# Designing a nanobody against a CRM domain-containing protein

Our target was a CRM domain-containing protein from Nitrosomonadaceae.

Target sequence: MLEITLAHRLSLRSLAHTINPTVIVSKKGLSENIIKELDQRLRNHELIKIRVLIDDRGTREVLFTEICESLMAAPIQHVGKILIIYRPKPEETKNLAKNKFFKKRELRRTKRSFQS

Starting nanobody, numbered sequentially along the chain: EVQLVESGGGLVQPGGSLRLSCAASGGTDSRYNPGWFRQAPGKEREFVAAIIPKVGFTAYADSVKGRFTISADNSKNTAYLQMNSLKPEDTAVYYCAKFWLLTPHDWGQGTLVTVSS

Predicted starting complex, target first:
Amino acid sequence: MLEITLAHRLSLRSLAHTINPTVIVSKKGLSENIIKELDQRLRNHELIKIRVLIDDRGTREVLFTEICESLMAAPIQHVGKILIIYRPKPEETKNLAKNKFFKKRELRRTKRSFQS
Amino acid sequence: EVQLVESGGGLVQPGGSLRLSCAASGGTDSRYNPGWFRQAPGKEREFVAAIIPKVGFTAYADSVKGRFTISADNSKNTAYLQMNSLKPEDTAVYYCAKFWLLTPHDWGQGTLVTVSS
Repeated sequence: MLEITLAHRLSLRSLAHTINPTVIVSKKGLSENIIKELDQRLRNHELIKIRVLIDDRGTREVLFTEICESLMAAPIQHVGKILIIYRPKPEETKNLAKNKFFKKRELRRTKRSFQS
Repeated sequence: EVQLVESGGGLVQPGGSLRLSCAASGGTDSRYNPGWFRQAPGKEREFVAAIIPKVGFTAYADSVKGRFTISADNSKNTAYLQMNSLKPEDTAVYYCAKFWLLTPHDWGQGTLVTVSS
């Protein structure tokens, strides 16, 4: 499973208050297909909530851990029947797209002031 | 194919202790995790404890927390359930299982634990 700092985990717990559950899981719905669905959701949304229709907390804790290990996701919080997990998008893709273009725009500011 | 062999069951007085063992052999797969379930006469099989050795995680049913401890020895492919402060309501057949996503793929034959004066 993914390791993150305590500070990062606490900030993600705070952000999770603003999101709604995106996946509902029952005992009958537990299969490799739910792992594939959760993987797809994490590719689109780095932080997701899973509602688990299983009454026993110990059983939900096992499921929480197995899901995070299978997906290489970080366990954020287990509240009631809600599991909150996090997996960042690849850093290379995310950083390359943003930082390269912002750096270029700042350098061009100096040339514009020269003509006016 | 995985074969699971439980041992350590027996008769014990209230307040006593037992240690159950579950030895796995055959084509063991690191994806599957060991756990213990139990079934008392006339009742449904219920979760007792599980361990995910790869990450050092354990979980317990509320009825056994603080009294039971699950552990694993990966070098022996064996899981253990240490049962302390046993009560008559702990009387059941205890089953070892290997499971993933709470779906059991393999079961042992069970070992009887009787807690009685």

All structures and binding effects here were predicted by computation, not measured in a laboratory.

## The CDR3 loop

The first design, W100->F in the binder's CDR3, was predicted to boost binding. The tryptophan had rested against target I35 and hydrogen-bonded to S70. Phenylalanine gave up that bond but packed against target I35, E66 and S70, so perhaps the smaller ring simply fitted better. Elsewhere, binder D62 gained a backbone hydrogen bond to target D56, and binder L101 left target S31. This became the working design.

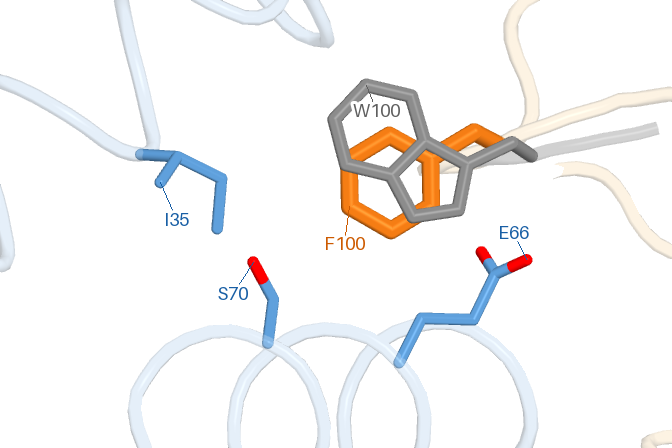
W100->F, with the old side chain in gray, the new one in orange, and target I35, E66 and S70 in blue. Throughout, dashed lines are the polar contacts of just the one model drawn; the text counts only contacts that most of the models share.

Two positions along, L102->G scored below the working design. Leucine had covered target L30, T59 and L63, whereas glycine offered only a backbone hydrogen bond to E66. The binder also lost A50's contact with target V62, K54's salt bridge to target E69, and the new D62 bond. In this setting, the trade apparently did not pay.

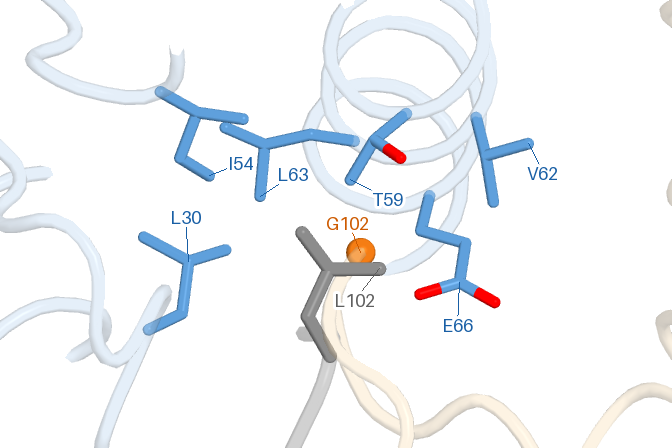
L102->G beside target L30, T59, L63 and E66.

F100->L + L101->I brought a large predicted loss. Both original residues had touched target I35, and binder L101 had also contacted target L63 and bonded through its backbone to E66. The variant could not be placed reliably on the target, so we could not tell which of these mild-looking substitutions mattered.

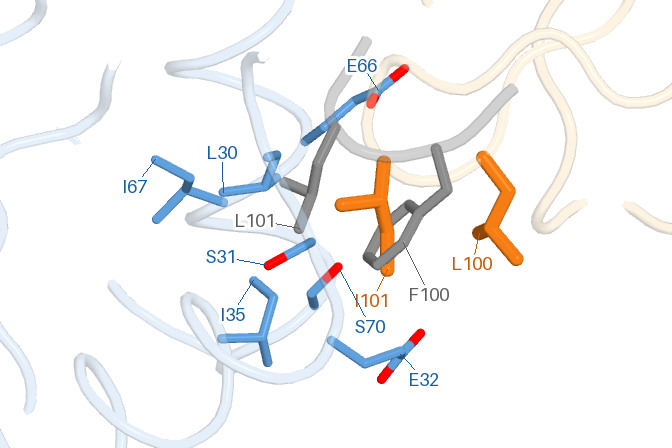
F100->L + L101->I near target I35, E66 and S70.

With T103->I + H105->R, further along CDR3, predicted binding was improved. Threonine had only grazed target L30, while the larger, more hydrophobic isoleucine settled against L30 and S31. Neither residue at binder position 105 held a lasting contact. Hydrogen bonds also appeared from binder Y32 to target E32, and from binder D62 to the backbone of target R57. The added packing was a plausible contributor, but neither substitution was tested alone. Both entered the working design.

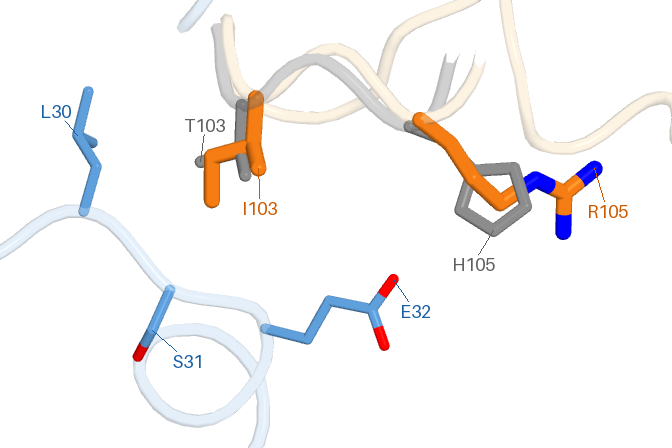
T103->I + H105->R with target L30, S31 and E32.

## CDR2 and the target helix

Over in CDR2, F57->T was predicted to diminish binding. The phenyl ring had spanned target E61, V62 and T65 on one face of a helix. Threonine reached only T65, and binder D62 lost its bonds to target D56 and R57. The short side chain probably covered too little of the helix.

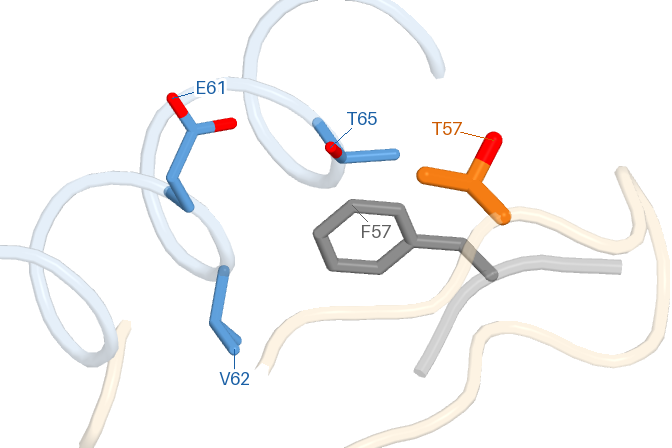
F57->T against target E61, V62 and T65.

What about another ring? F57->Y scored far below the working design. Tyrosine added just a hydroxyl, yet no dependable binding arrangement emerged. That polar group may have been hard to accommodate against target E61, V62 and T65, though there were no new contacts to confirm it.

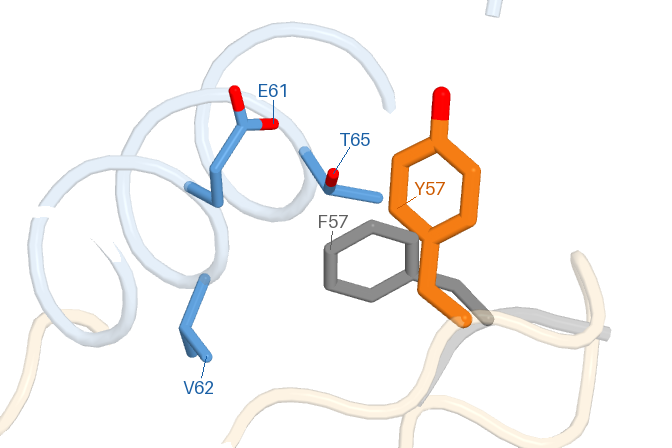
F57->Y beside target E61, V62 and T65.

## The surface around target L30 and L63

Back in CDR3, L101->P + L102->F sharply reduced predicted binding. Between them, the leucines had covered a largely hydrophobic patch of target L30, I35, T59, V62 and L63, and their replacements left the binder's position uncertain. Proline restricts the backbone and lacks an amide hydrogen, while phenylalanine adds rigid bulk. Either could have been responsible.

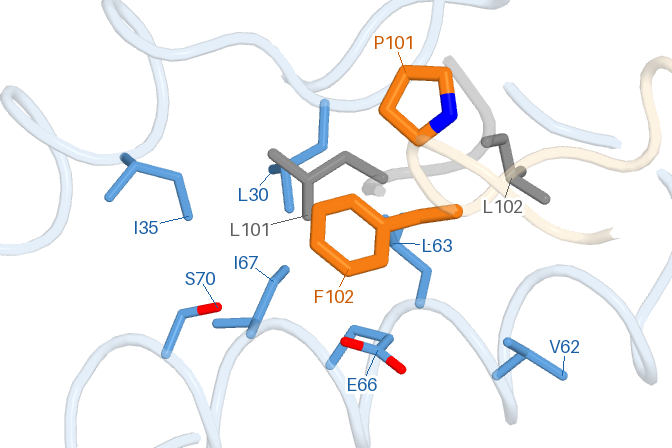
L101->P + L102->F among target L30, I35, V62, L63 and E66.

L102->Y, on its own, gave a large predicted loss. Where leucine had nestled among target L30, T59, V62 and L63, tyrosine yielded no trustworthy complex. A reasonable reading was that this site had little room for a long, flat ring.

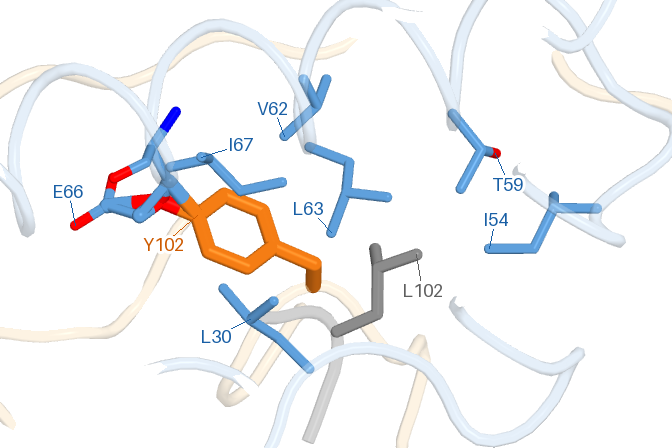
L102->Y facing target L30, T59, V62 and L63.

The next design, F57->W + L102->M, scored far below the working design as well. The original residues had both touched target V62, one from CDR2 and one from CDR3, and the variant found no convincing placement. Staying hydrophobic was evidently not enough, although the two effects could not be separated.

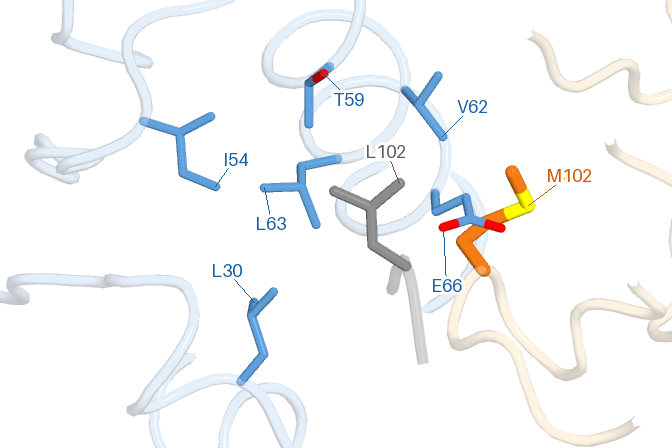
L102->M, laid onto the earlier design's pose, near target L30, T59, V62 and L63.

L101->Y was predicted to diminish binding greatly. Leucine's packing against target I35 and L63 disappeared, along with its backbone bond to E66, and tyrosine merely brushed target L30, S31 and E32. In the binder's framework, F47 moved from target T59 to G58, while D62 lost both its bond to target D56 and a like-charge encounter with it. The ring seemed unable to take leucine's place.

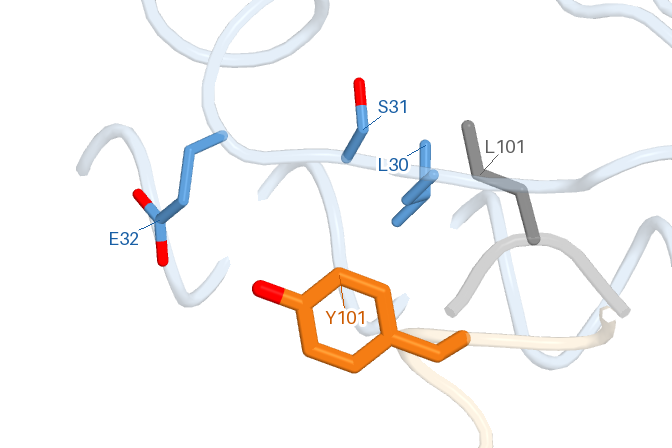
L101->Y, with the old binder laid onto the new pose, beside target L30, S31 and E32.

For L102->K, predicted binding was heavily reduced. No reliable contacts replaced leucine's with target L30, T59, V62 and L63. Although that helix carried several glutamates, lysine probably had to bury its charge among nonpolar groups.

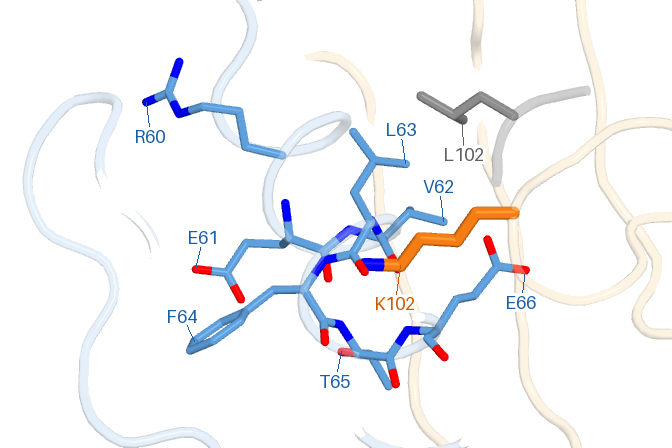
L102->K, laid onto the earlier design's pose, along target R60 through E66.

Next door, L101->K also produced a large predicted loss. Leucine had lain against target I35 and L63, and with lysine the binder had no well-defined position. Any attraction to nearby target E66 apparently could not make up for that hydrophobic fit.

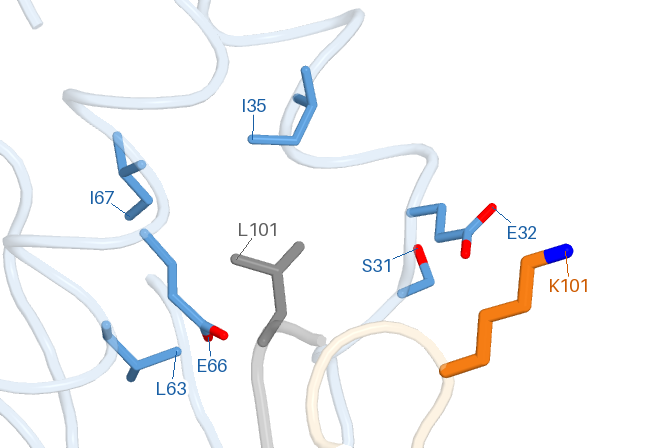
L101->K, laid onto the earlier design's pose, near target I35, L63 and E66.

L101->R + L102->W scored far below the working design. It put a charge where one leucine had met target I35 and L63, and a double ring where the other had met L30, T59, V62 and L63. No credible complex resulted. This agreed with the single substitutions, without showing how much each change cost.

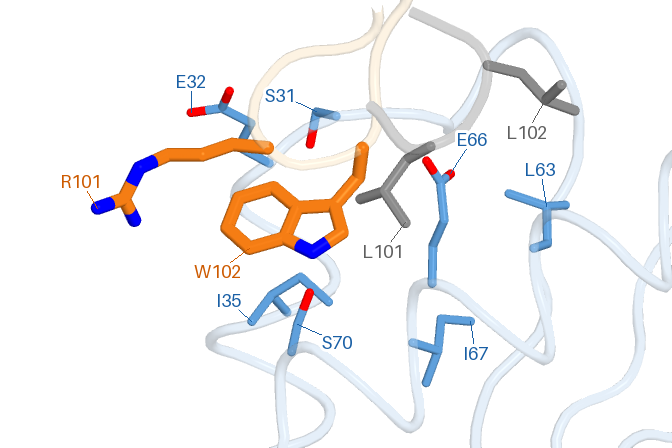
L101->R + L102->W, laid onto the earlier design's pose, with target I35, L63, E66 and S70.

Then L102->G came round again, and this time it was predicted to boost binding. As before, glycine exchanged leucine's packing for a backbone hydrogen bond to target E66. Here the binder shifted on the target: its L101 formed a backbone-to-backbone hydrogen bond with target L30, its F99 reached target T59, and its F47 left target T59 and V62 for G58. Binder Y32 lost its bond to target E32.

Why the reversal? The only sequence difference between the two attempts was T103->I + H105->R. Possibly that pair supported an arrangement that a small, flexible glycine let the loop adopt. G102 joined the working design.

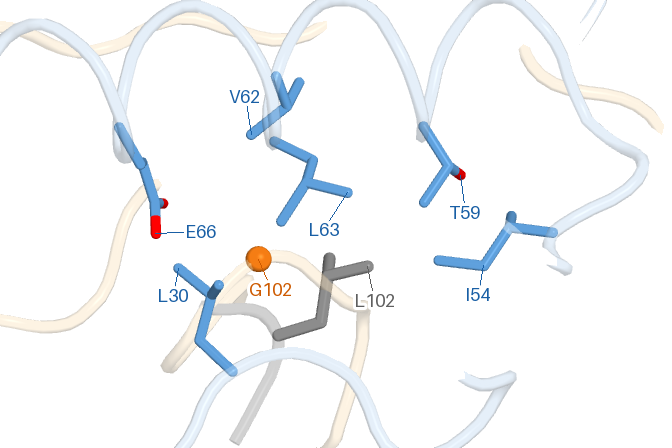
L102->G with target L30, T59, V62, L63 and E66.

## Around target V62 and E66

F99->D, in CDR3, led to a large predicted loss. The ring had leaned on target T59 and V62, and with aspartate no binding arrangement could be trusted. Lost packing probably hurt, and a negative charge near target E66 may have added repulsion.

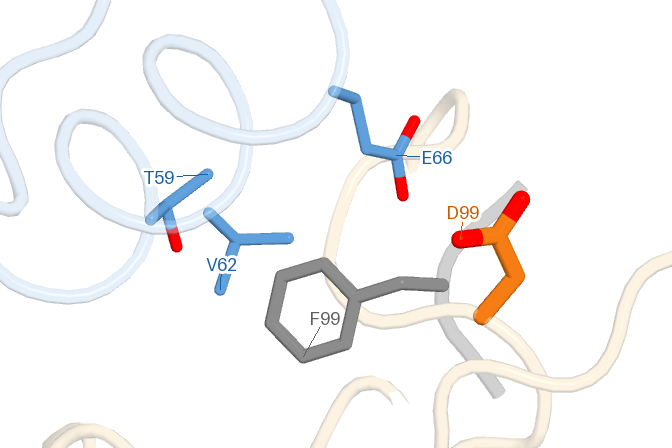
F99->D, laid onto the earlier design's pose, beside target T59, V62 and E66.

With N33->Y + G102->R, predicted binding was greatly reduced. Binder N33, in CDR1, and the backbone of G102 had each hydrogen-bonded to target E66, whereas the variant's contacts could not be established. The larger side chains may have crowded that glutamate, but neither substitution could be singled out.

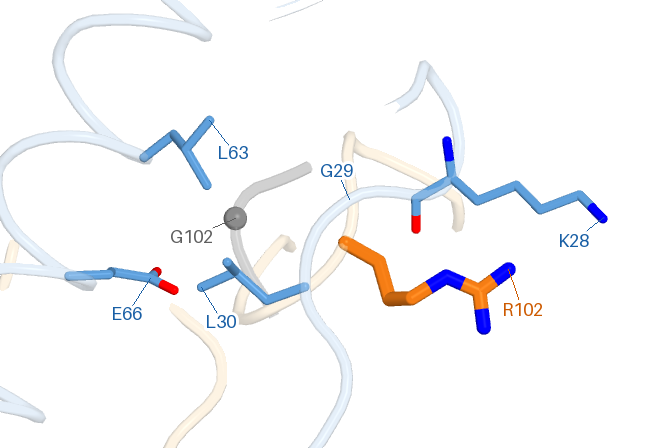
G102->R, laid onto the earlier design's pose, near target K28, L30, L63 and E66.

## The whole interface

The best design carried W100->F + L102->G + T103->I + H105->R. It scored far above the start, and its interface was predicted with confidence.

Final sequence: EVQLVESGGGLVQPGGSLRLSCAASGGTDSRYNPGWFRQAPGKEREFVAAIIPKVGFTAYADSVKGRFTISADNSKNTAYLQMNSLKPEDTAVYYCAKFFLGIPRDWGQGTLVTVSS

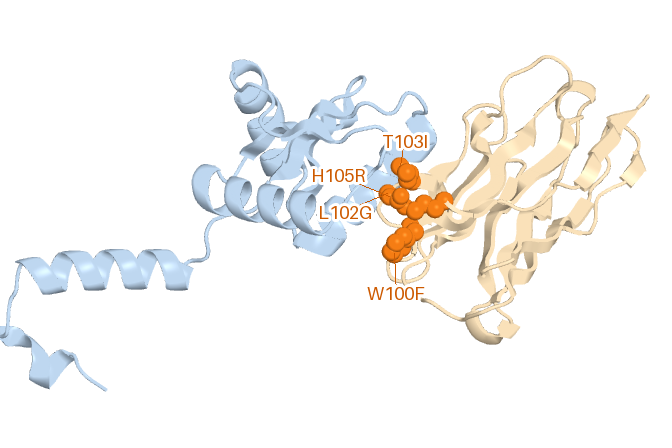
The final complex, with the target in pale blue, the binder in pale orange, and side chains that differ from the start as orange spheres.

So what did this target want? Along its helix, the predictions favored hydrophobic cover: binder F57 over target E61, V62 and T65, and binder F99 over target T59 and V62. The binder's I52 and V55 extended that cover to target T65 and E69, while its F47 met target D56 and G58. Target E66 served as a polar anchor, taking hydrogen bonds from binder N33 and the G102 backbone.

At the target's loop, the favored design kept leucine at binder position 101, packed and backbone-bonded to target L30. Binder I103 ended up against target K28 and G29, and binder R105 bonded to the backbone of target K28. Phenylalanine was preferred to tryptophan at binder position 100, though it was not among the final contacts.

The predictions argued against threonine or tyrosine at binder position 57, aspartate at 99, and aromatic or positively charged side chains at 101 and 102. They favored glycine over leucine at 102 only once I103 and R105 were present, so that choice had to be judged together with its neighbors.